Designing a minibinder for killer cell lectin-like receptor subfamily F member 1

The target is killer cell lectin-like receptor subfamily F member 1 from Rhinatrema bivittatum.

Target sequence, possibly a single domain of the protein: MNWLQHKGKCYYFSNNTKRSWSGSREDCAERDSQLLVIQDQEEKDFINSQTQRGHHWIGLRIPSPASSWTWVDGSPLNRKLFSMSSSTAGDQCMAVYMHSFDPDSCSNVYNWICQKEAGNM

Starting minibinder sequence: QDLLDMTLEEFAKKAGDYTEQALEFLVEDYKKYHNGEDPNDPNVRHMKKLKERNPVLFNYIKRQYEKQQQ

Here is the predicted structure of the unmutated complex.
Amino acid sequence: MNWLQHKGKCYYFSNNTKRSWSGSREDCAERDSQLLVIQDQEEKDFINSQTQRGHHWIGLRIPSPASSWTWVDGSPLNRKLFSMSSSTAGDQCMAVYMHSFDPDSCSNVYNWICQKEAGNM
Amino acid sequence: QDLLDMTLEEFAKKAGDYTEQALEFLVEDYKKYHNGEDPNDPNVRHMKKLKERNPVLFNYIKRQYEKQQQ
């Protein structure tokens, strides 16, 4: 089983399979979960410790340059936690790799991270 | 982003439990970048961003690679 429990949440780290951002979102939905939403610095540090080997999609997207970065659950982006780089011309999604959170084309195929609350397992 | 903005001192402290492994992976990425291997490789693209945004850490990784060549 690829689910890891940490401080009240469960995290699924995909293995061997890579998908576009939207394909990753769909996979999380099929697992009764959602793409990862990071809420605080401790969670950010935990995710960084788990993602040193490959790029992983998380639940953050900016659909056009005129919009703003939005988590998949509608949560607002915490600007104290994430410095926003200036944007980009197109549909961009967020990936994590080697302690970096970087926008990339949503069509790239990467590993991904799903999350759900531990009480919903 | 954290690595792209991280000082060398912060990298050494934060990766205290993982510093050796993280550095090995970054040196491998630098090697691919340096040798002109697959410029579309996401790890090579990340190394290009590191050079642009965090040249101090980039140069540290470069020096570690160069030490391995001796």
């Amino acid at each position: 089983m690829n689910w890891l429990q940490h401080k009240g949440k469960c995290y699924y780290f995909s293995n061997n399979t890579k998908r576009s951002w939207s394909g990753s979102r769909e996979d999380c939905a099929e697992r009764d979960s959602q793409l990862l939403v990071i809420q605080d610095q401790e969670e950010k540090d935990f995710i960084n410790s788990q993602t040193q080997r490959g790029h992983h999609w998380i639940g953050l997207r900016i659909p056009s340059p005129a919009s703003s970065w939005t988590w998949v659950d509608g949560s607002p982006l915490n600007r104290k936690l994430f410095s926003m780089s200036s944007s980009t011309a197109g549909d961009q999604c967020m990936a994590v790799y080697m302690h970096s959170f970087d926008p990339d084309s949503c069509s790239n195929v990467y590993n991904w991270i799903c999350q759900k609350e531990a009480g919903n397992m | 982003q954290d690595l792209l903005d991280m000082t060398l001192e912060e990298f050494a402290k934060k990766a205290g439990d993982y510093t050796e492994q993280a550095l090995e992976f970054l040196v491998e990425d630098y090697k691919k970048y340096h040798n002109g291997e697959d410029p579309n490789d996401p790890n090579v693209r990340h190394m290009k961003k590191l050079k642009e945004r965090n040249p101090v850490l980039f140069n540290y990784i470069k020096r570690q690679y160069e030490k391995q060549q001796q």

All structures and outcomes here are computed rather than measured, with each effect reflecting how a model rates the predicted interface.

Trial 1: What happens when the starting binder, our first reference, receives L26F and H46N?

Result: Predicted binding is weaker. In the reference, L26 on helix 2 rests against target M98, while H46 on helix 3 lies against target Y97 and hydrogen bonds to target S100. Phenylalanine may crowd the first site and asparagine may fall short at the second, but the variant cannot be placed reliably, and neither change can be blamed alone.

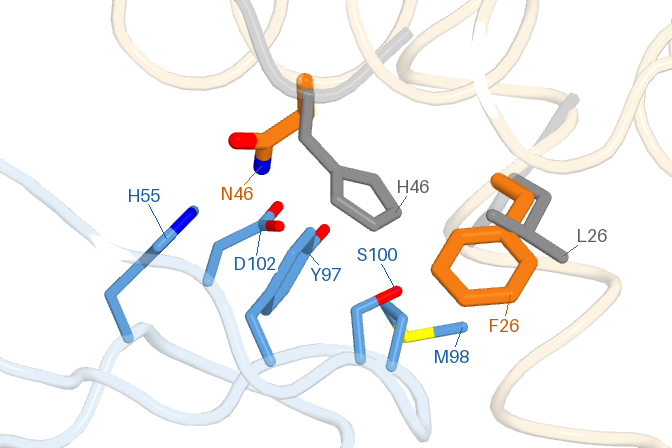
H46N and L26F, laid onto the reference pose near target Y97, M98 and S100, with old side chains gray, new ones orange and target residues blue. Only one of the repeated predictions is pictured each time, with dashes for its possible hydrogen bonds; the discussion ignores those that don't recur across predictions.

Trial 2: What does P42Q do in the binder's helix 3?

Result: Computed binding goes down. The proline sits against target H55 and Y110, and the variant has no trustworthy pose. A compact ring probably suits these two aromatic side chains better than a flexible, polar glutamine does.

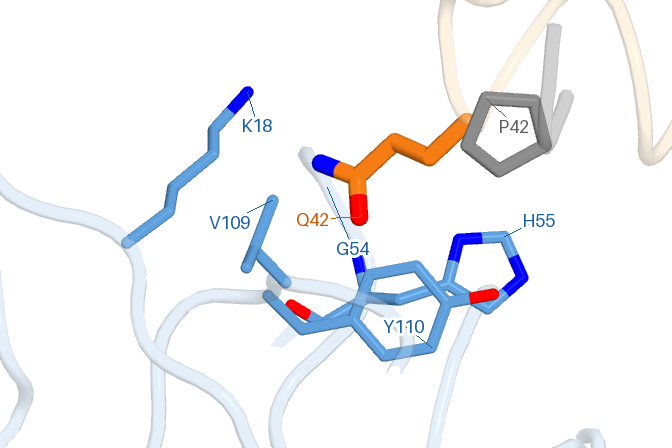
P42Q beside target H55 and Y110.

Trial 3: How does N43M, one residue along, fare?

Result: It scores below the reference. Binder N43 hydrogen bonds to target H55 and touches target Y97. Methionine lacks the amide for that bond, a plausible cause of the loss, though its own contacts are uncertain.

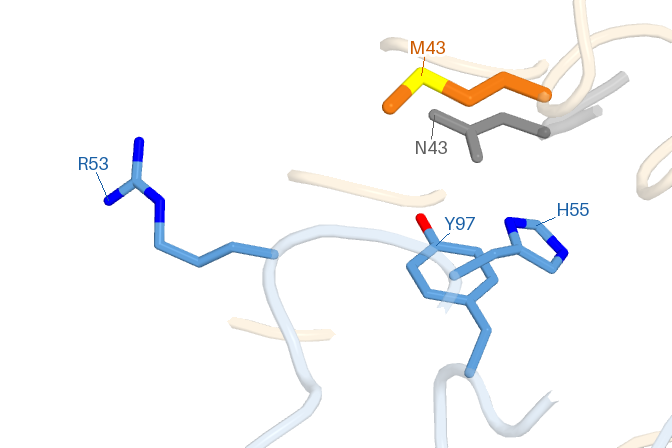
N43M among target R53, H55 and Y97.

Trial 4: What is the effect of L26N in helix 2?

Result: Predicted binding weakens. The model cannot dock this variant with confidence, but the original leucine offers target M98 a nonpolar partner, and a polar asparagine is likely a poor substitute.

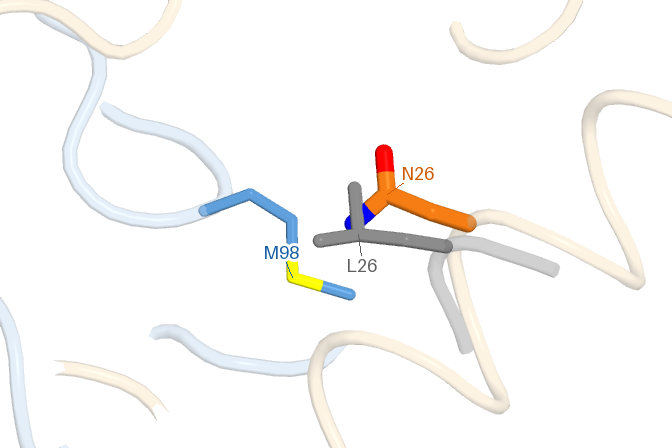
L26N next to target M98.

Trial 5: What about Q1A, at the binder's N terminus?

Result: Computed binding is about the same, and the change is not kept. Binder Q1 only grazes target H99, and alanine makes no consistent contact, so little seems to depend on this side chain.

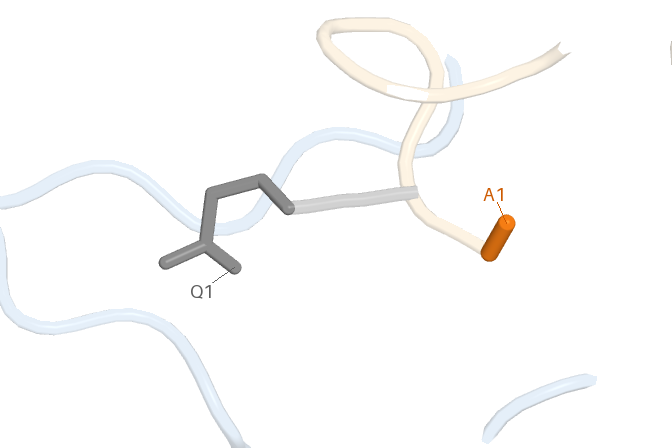
Q1A, with the old binder laid onto the new pose and no target residue near enough to draw.

Trial 6: How do D2E and F25Y perform together?

Result: The pair scores about level with the reference and is set aside. Binder D2, in the opening loop, brushes target K44, H99 and S100, while F25 on helix 2 presses against target Q52, R53 and M98. Keeping an acid and an aromatic ring may explain the tolerance, although the new pose is uncertain.

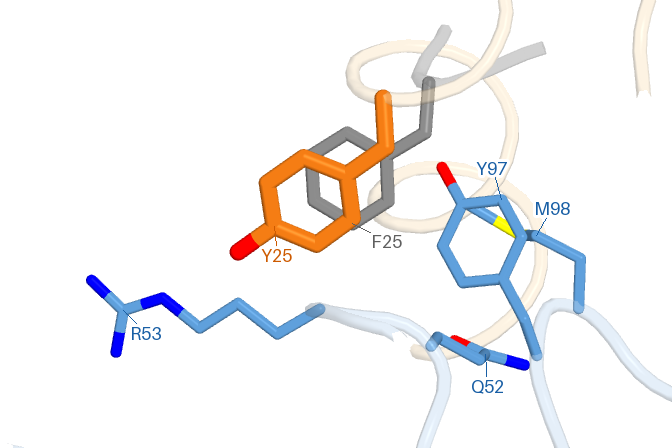
F25Y near target Q52, R53 and M98.

Trial 7: What follows from D2K combined with L26I?

Result: Computed binding falls, and no dependable pose emerges. Lysine puts a positive charge near target K44, while isoleucine branches closer to the backbone than leucine and may fit target M98 differently. Either change could be responsible.

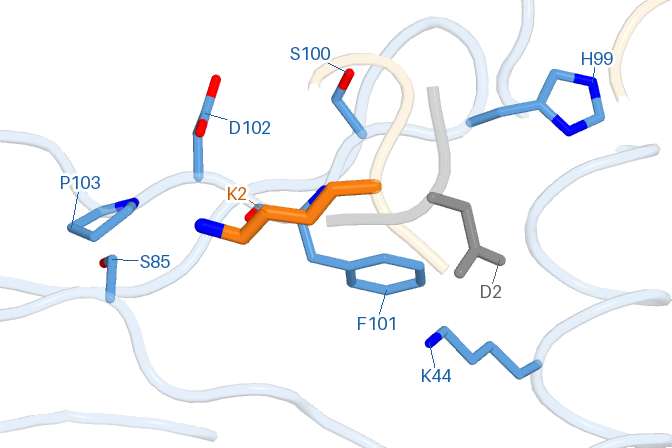
D2K, laid onto the reference pose near target K44, H99 and S100.

Trial 8: How does the design respond to N43Q?

Result: Predicted binding is essentially unchanged, so the reference stays. Glutamine only skims target H55 and Y97, without asparagine's hydrogen bond. That bond therefore looks dispensable, and methionine's problem may have been its nonpolar character more generally.

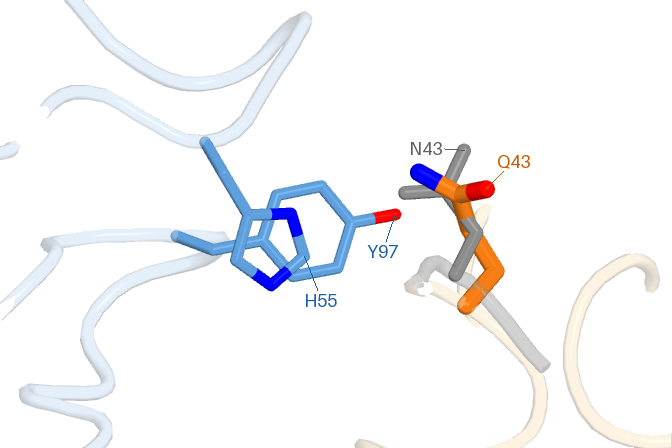
N43Q beside target H55 and Y97.

Trial 9: What does A22Q do in helix 2?

Result: Computed binding holds roughly steady, and the change is left behind. The alanine makes only glancing contact with target Q52 and M98. A longer side chain appears tolerable, but the pose is too uncertain to say what glutamine reaches.

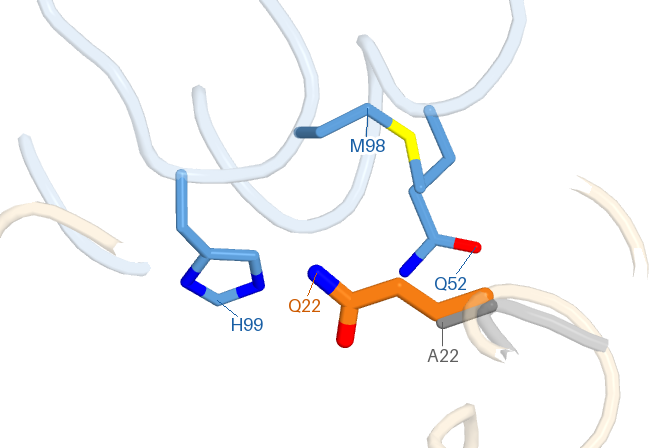
A22Q near target Q52, M98 and H99.

Trial 10: What happens with K49M in helix 3?

Result: The variant scores below the reference. Binder K49 forms a salt bridge with target D102 and a hydrogen bond to the backbone of target P103. Methionine has a similar length but no charged amine, which probably explains the drop, though the variant has no reliable pose.

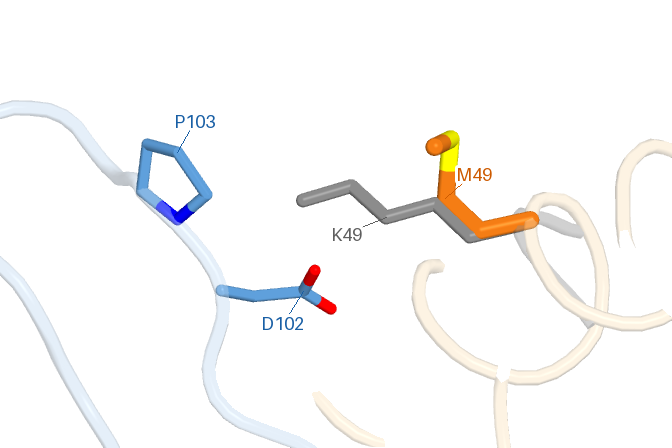
K49M, laid onto the reference pose beside target D102 and P103.

Trial 11: How do A15I and N43K fare as a pair?

Result: Predicted binding is stronger, and this design becomes the reference. On helix 1, A15 had no lasting contact, whereas I15 reaches target H99. Binder K43 stays against target Y97 and exchanges the hydrogen bond with target H55 for one to the backbone of target R53. Extra nonpolar surface and a long hydrogen bond donor could each help, and the trial does not separate them.

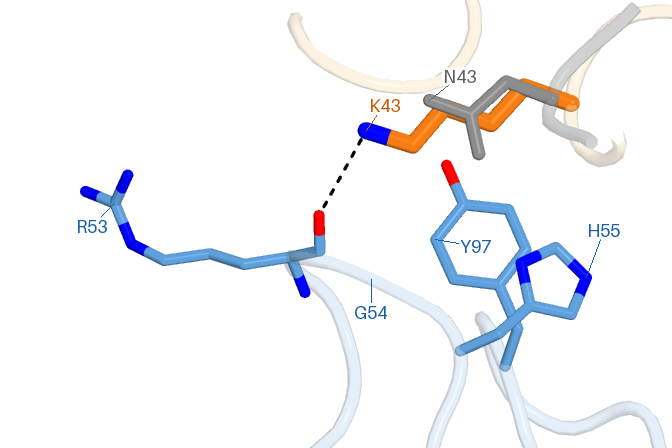
N43K among target R53, G54, H55 and Y97.

Trial 12: What is the effect of Y18F with A22L?

Result: Computed binding goes down. In the reference, binder loop residue Y18 lies against target S49 and H99, and A22 lightly touches target Q52 and M98. The variant adopts a different pose in which neither new residue holds a regular contact. Losing the hydroxyl or adding leucine's bulk might have unsettled the earlier arrangement.

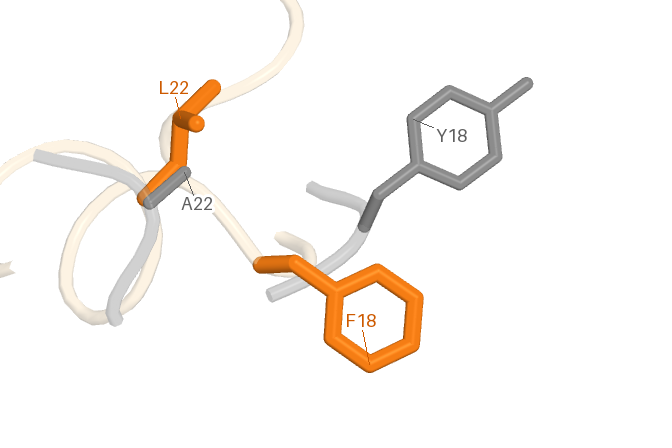
Y18F and A22L, with the old binder laid onto the new pose and no target residue near enough to draw.

Trial 13: What does D17P do in the loop between helices 1 and 2?

Result: Predicted binding is far stronger, and the change joins the reference. The aspartate had no stable contact, but proline settles against target H99, and the pose shifts. Binder Y18 now touches target M98 and hydrogen bonds to its backbone, while binder A22 meets target Q52. In exchange, Y18 leaves target S49, and binder L3 loses its packing and backbone hydrogen bond with target H99.

Proline restricts the backbone and supplies a nonpolar ring, so it may hold the loop in a shape that suits target M98 and H99. The gain probably reflects the whole rearrangement.

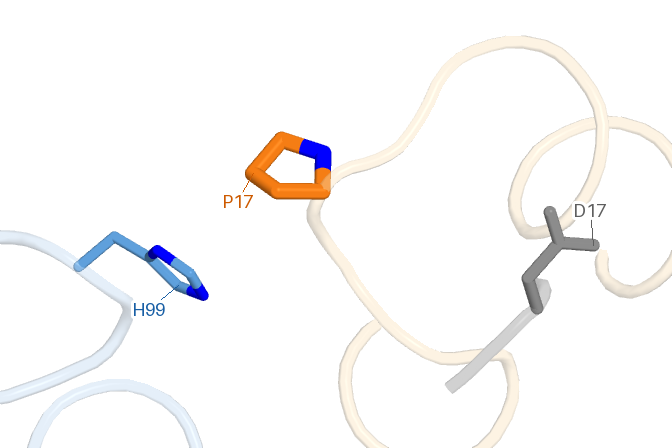
D17P beside target H99, with the old binder laid onto the new pose.

Trial 14: How does F25W compare with the reference?

Result: It scores below it. Binder F25 contacts target R53 and M98, and tryptophan keeps both while adding target Q52. However, binder T19 loses its hydrogen bond to that glutamine. The larger ring may disturb its neighbors, though the contacts alone do not settle the cause.

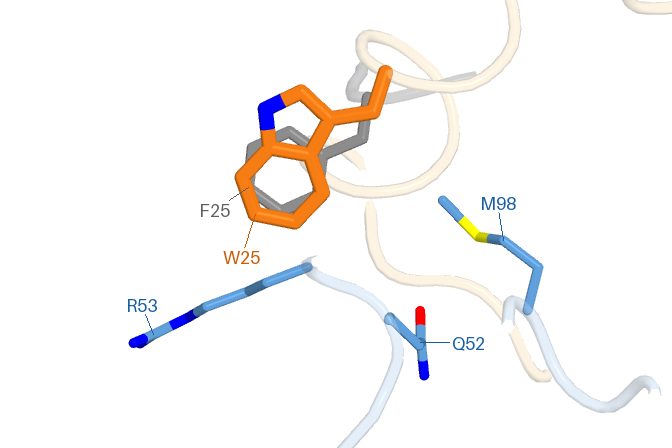
F25W with target Q52, R53 and M98.

Trial 15: What happens when the loop receives P17K and Y18W?

Result: Computed binding drops sharply. Lysine gives up proline's contact with target H99. Tryptophan still touches that histidine but loses tyrosine's packing and backbone hydrogen bond at target M98. Binder T19 also lets go of target Q52, and binder A22 of target Q52 and M98.

Meanwhile, binder D2 engages target S100 and the backbone of target F101, and binder L3 regains its backbone bond with target H99. This looks like a partial reversal of the shift that came with proline, though both changes may contribute.

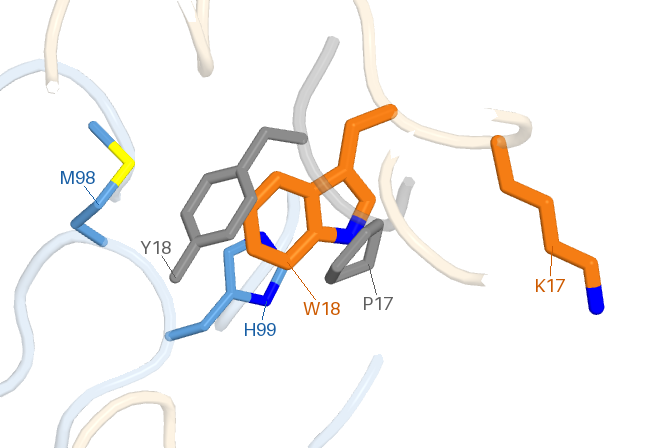
Y18W and P17K near target M98 and H99.

Trial 16: What do A22K and P42I do together?

Result: Predicted binding is much weaker, and the model finds no convincing pose. The changes affect separate patches, with binder A22 against target Q52 and M98, and binder P42 against target H55 and Y110. The earlier loss with P42Q makes removing proline a suspect, but the lysine may matter too.

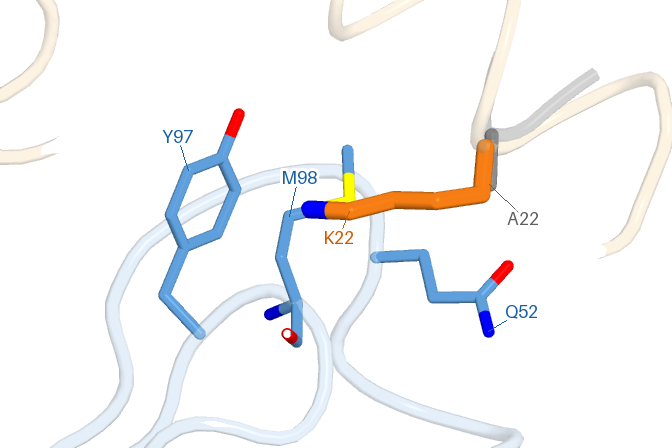
A22K, laid onto the reference pose near target Q52, Y97 and M98.

Trial 17: What is the effect of A22E?

Result: Computed binding goes up, and the change is kept. Glutamate preserves the contacts with target Q52 and M98 and adds a hydrogen bond to target H99. Two hydrogen bonds disappear, from binder Y18 to the backbone of target M98 and from binder T19 to target Q52. A carboxylate is a good partner for histidine, and that pairing may outweigh the losses. Glutamine made little difference here, but it was tried before the pose shifted, so the comparison does not isolate charge.

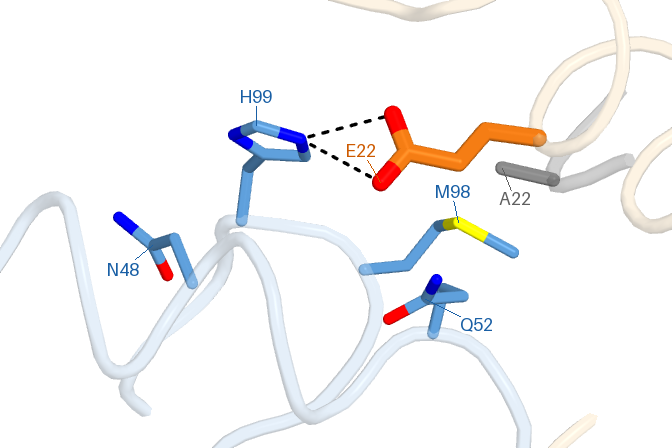
A22E among target N48, Q52, M98 and H99.

The best design overall carries A15I, D17P, A22E and N43K. Its predicted binding is far stronger than the starting design's, and its interface is modelled with confidence.

Final sequence: QDLLDMTLEEFAKKIGPYTEQELEFLVEDYKKYHNGEDPNDPKVRHMKKLKERNPVLFNYIKRQYEKQQQ

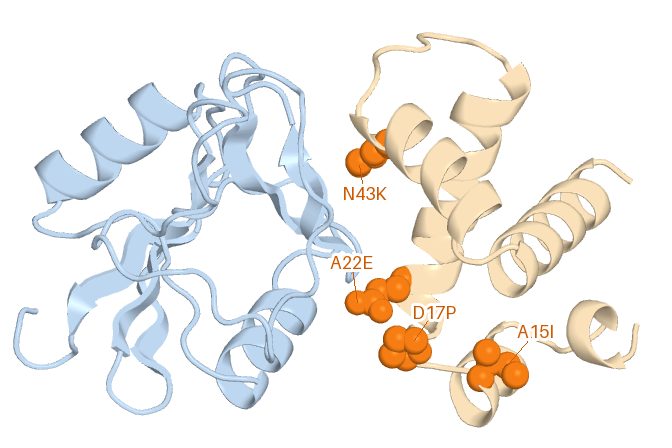
The whole final complex, with the target pale blue, the binder pale orange and the side chains changed from the start as orange spheres.

What does this target want from a binder? The predictions favor a close fit around target M98 and H99. Binder P17 and Y18 cover the histidine and E22 hydrogen bonds to it, while Y18, E22, F25 and L26 gather around the methionine. Proline at 17 and glutamate at 22 have the clearest support, since each raises computed binding alone. Position 25 favors phenylalanine over tryptophan, and position 26 favors nonpolar leucine over asparagine. Binder I15 arrived together with K43 and is not among the final interface contacts, so its value is unresolved.

Target Y97 anchors a neighboring patch, hydrogen bonding with binder D29 and touching binder K43 and H46, the latter also bonded to target S100. Here the predictions favor a polar or positively charged side chain at binder position 43, and proline at 42 against target H55 and Y110. The target's acids call for positive partners: target D104 pairs with binder R45, and target D102 with the binder's own R53, a role binder K49 held at the start.

The predictions argue against glutamine at binder position 42, methionine at 43 and, at least in the starting pose, removing the charge at 49. They also disfavor the pairs Y18F with A22L, L26F with H46N, and D2K with L26I, and above all P17K with Y18W and A22K with P42I, each of which removes a proline that rests on the target.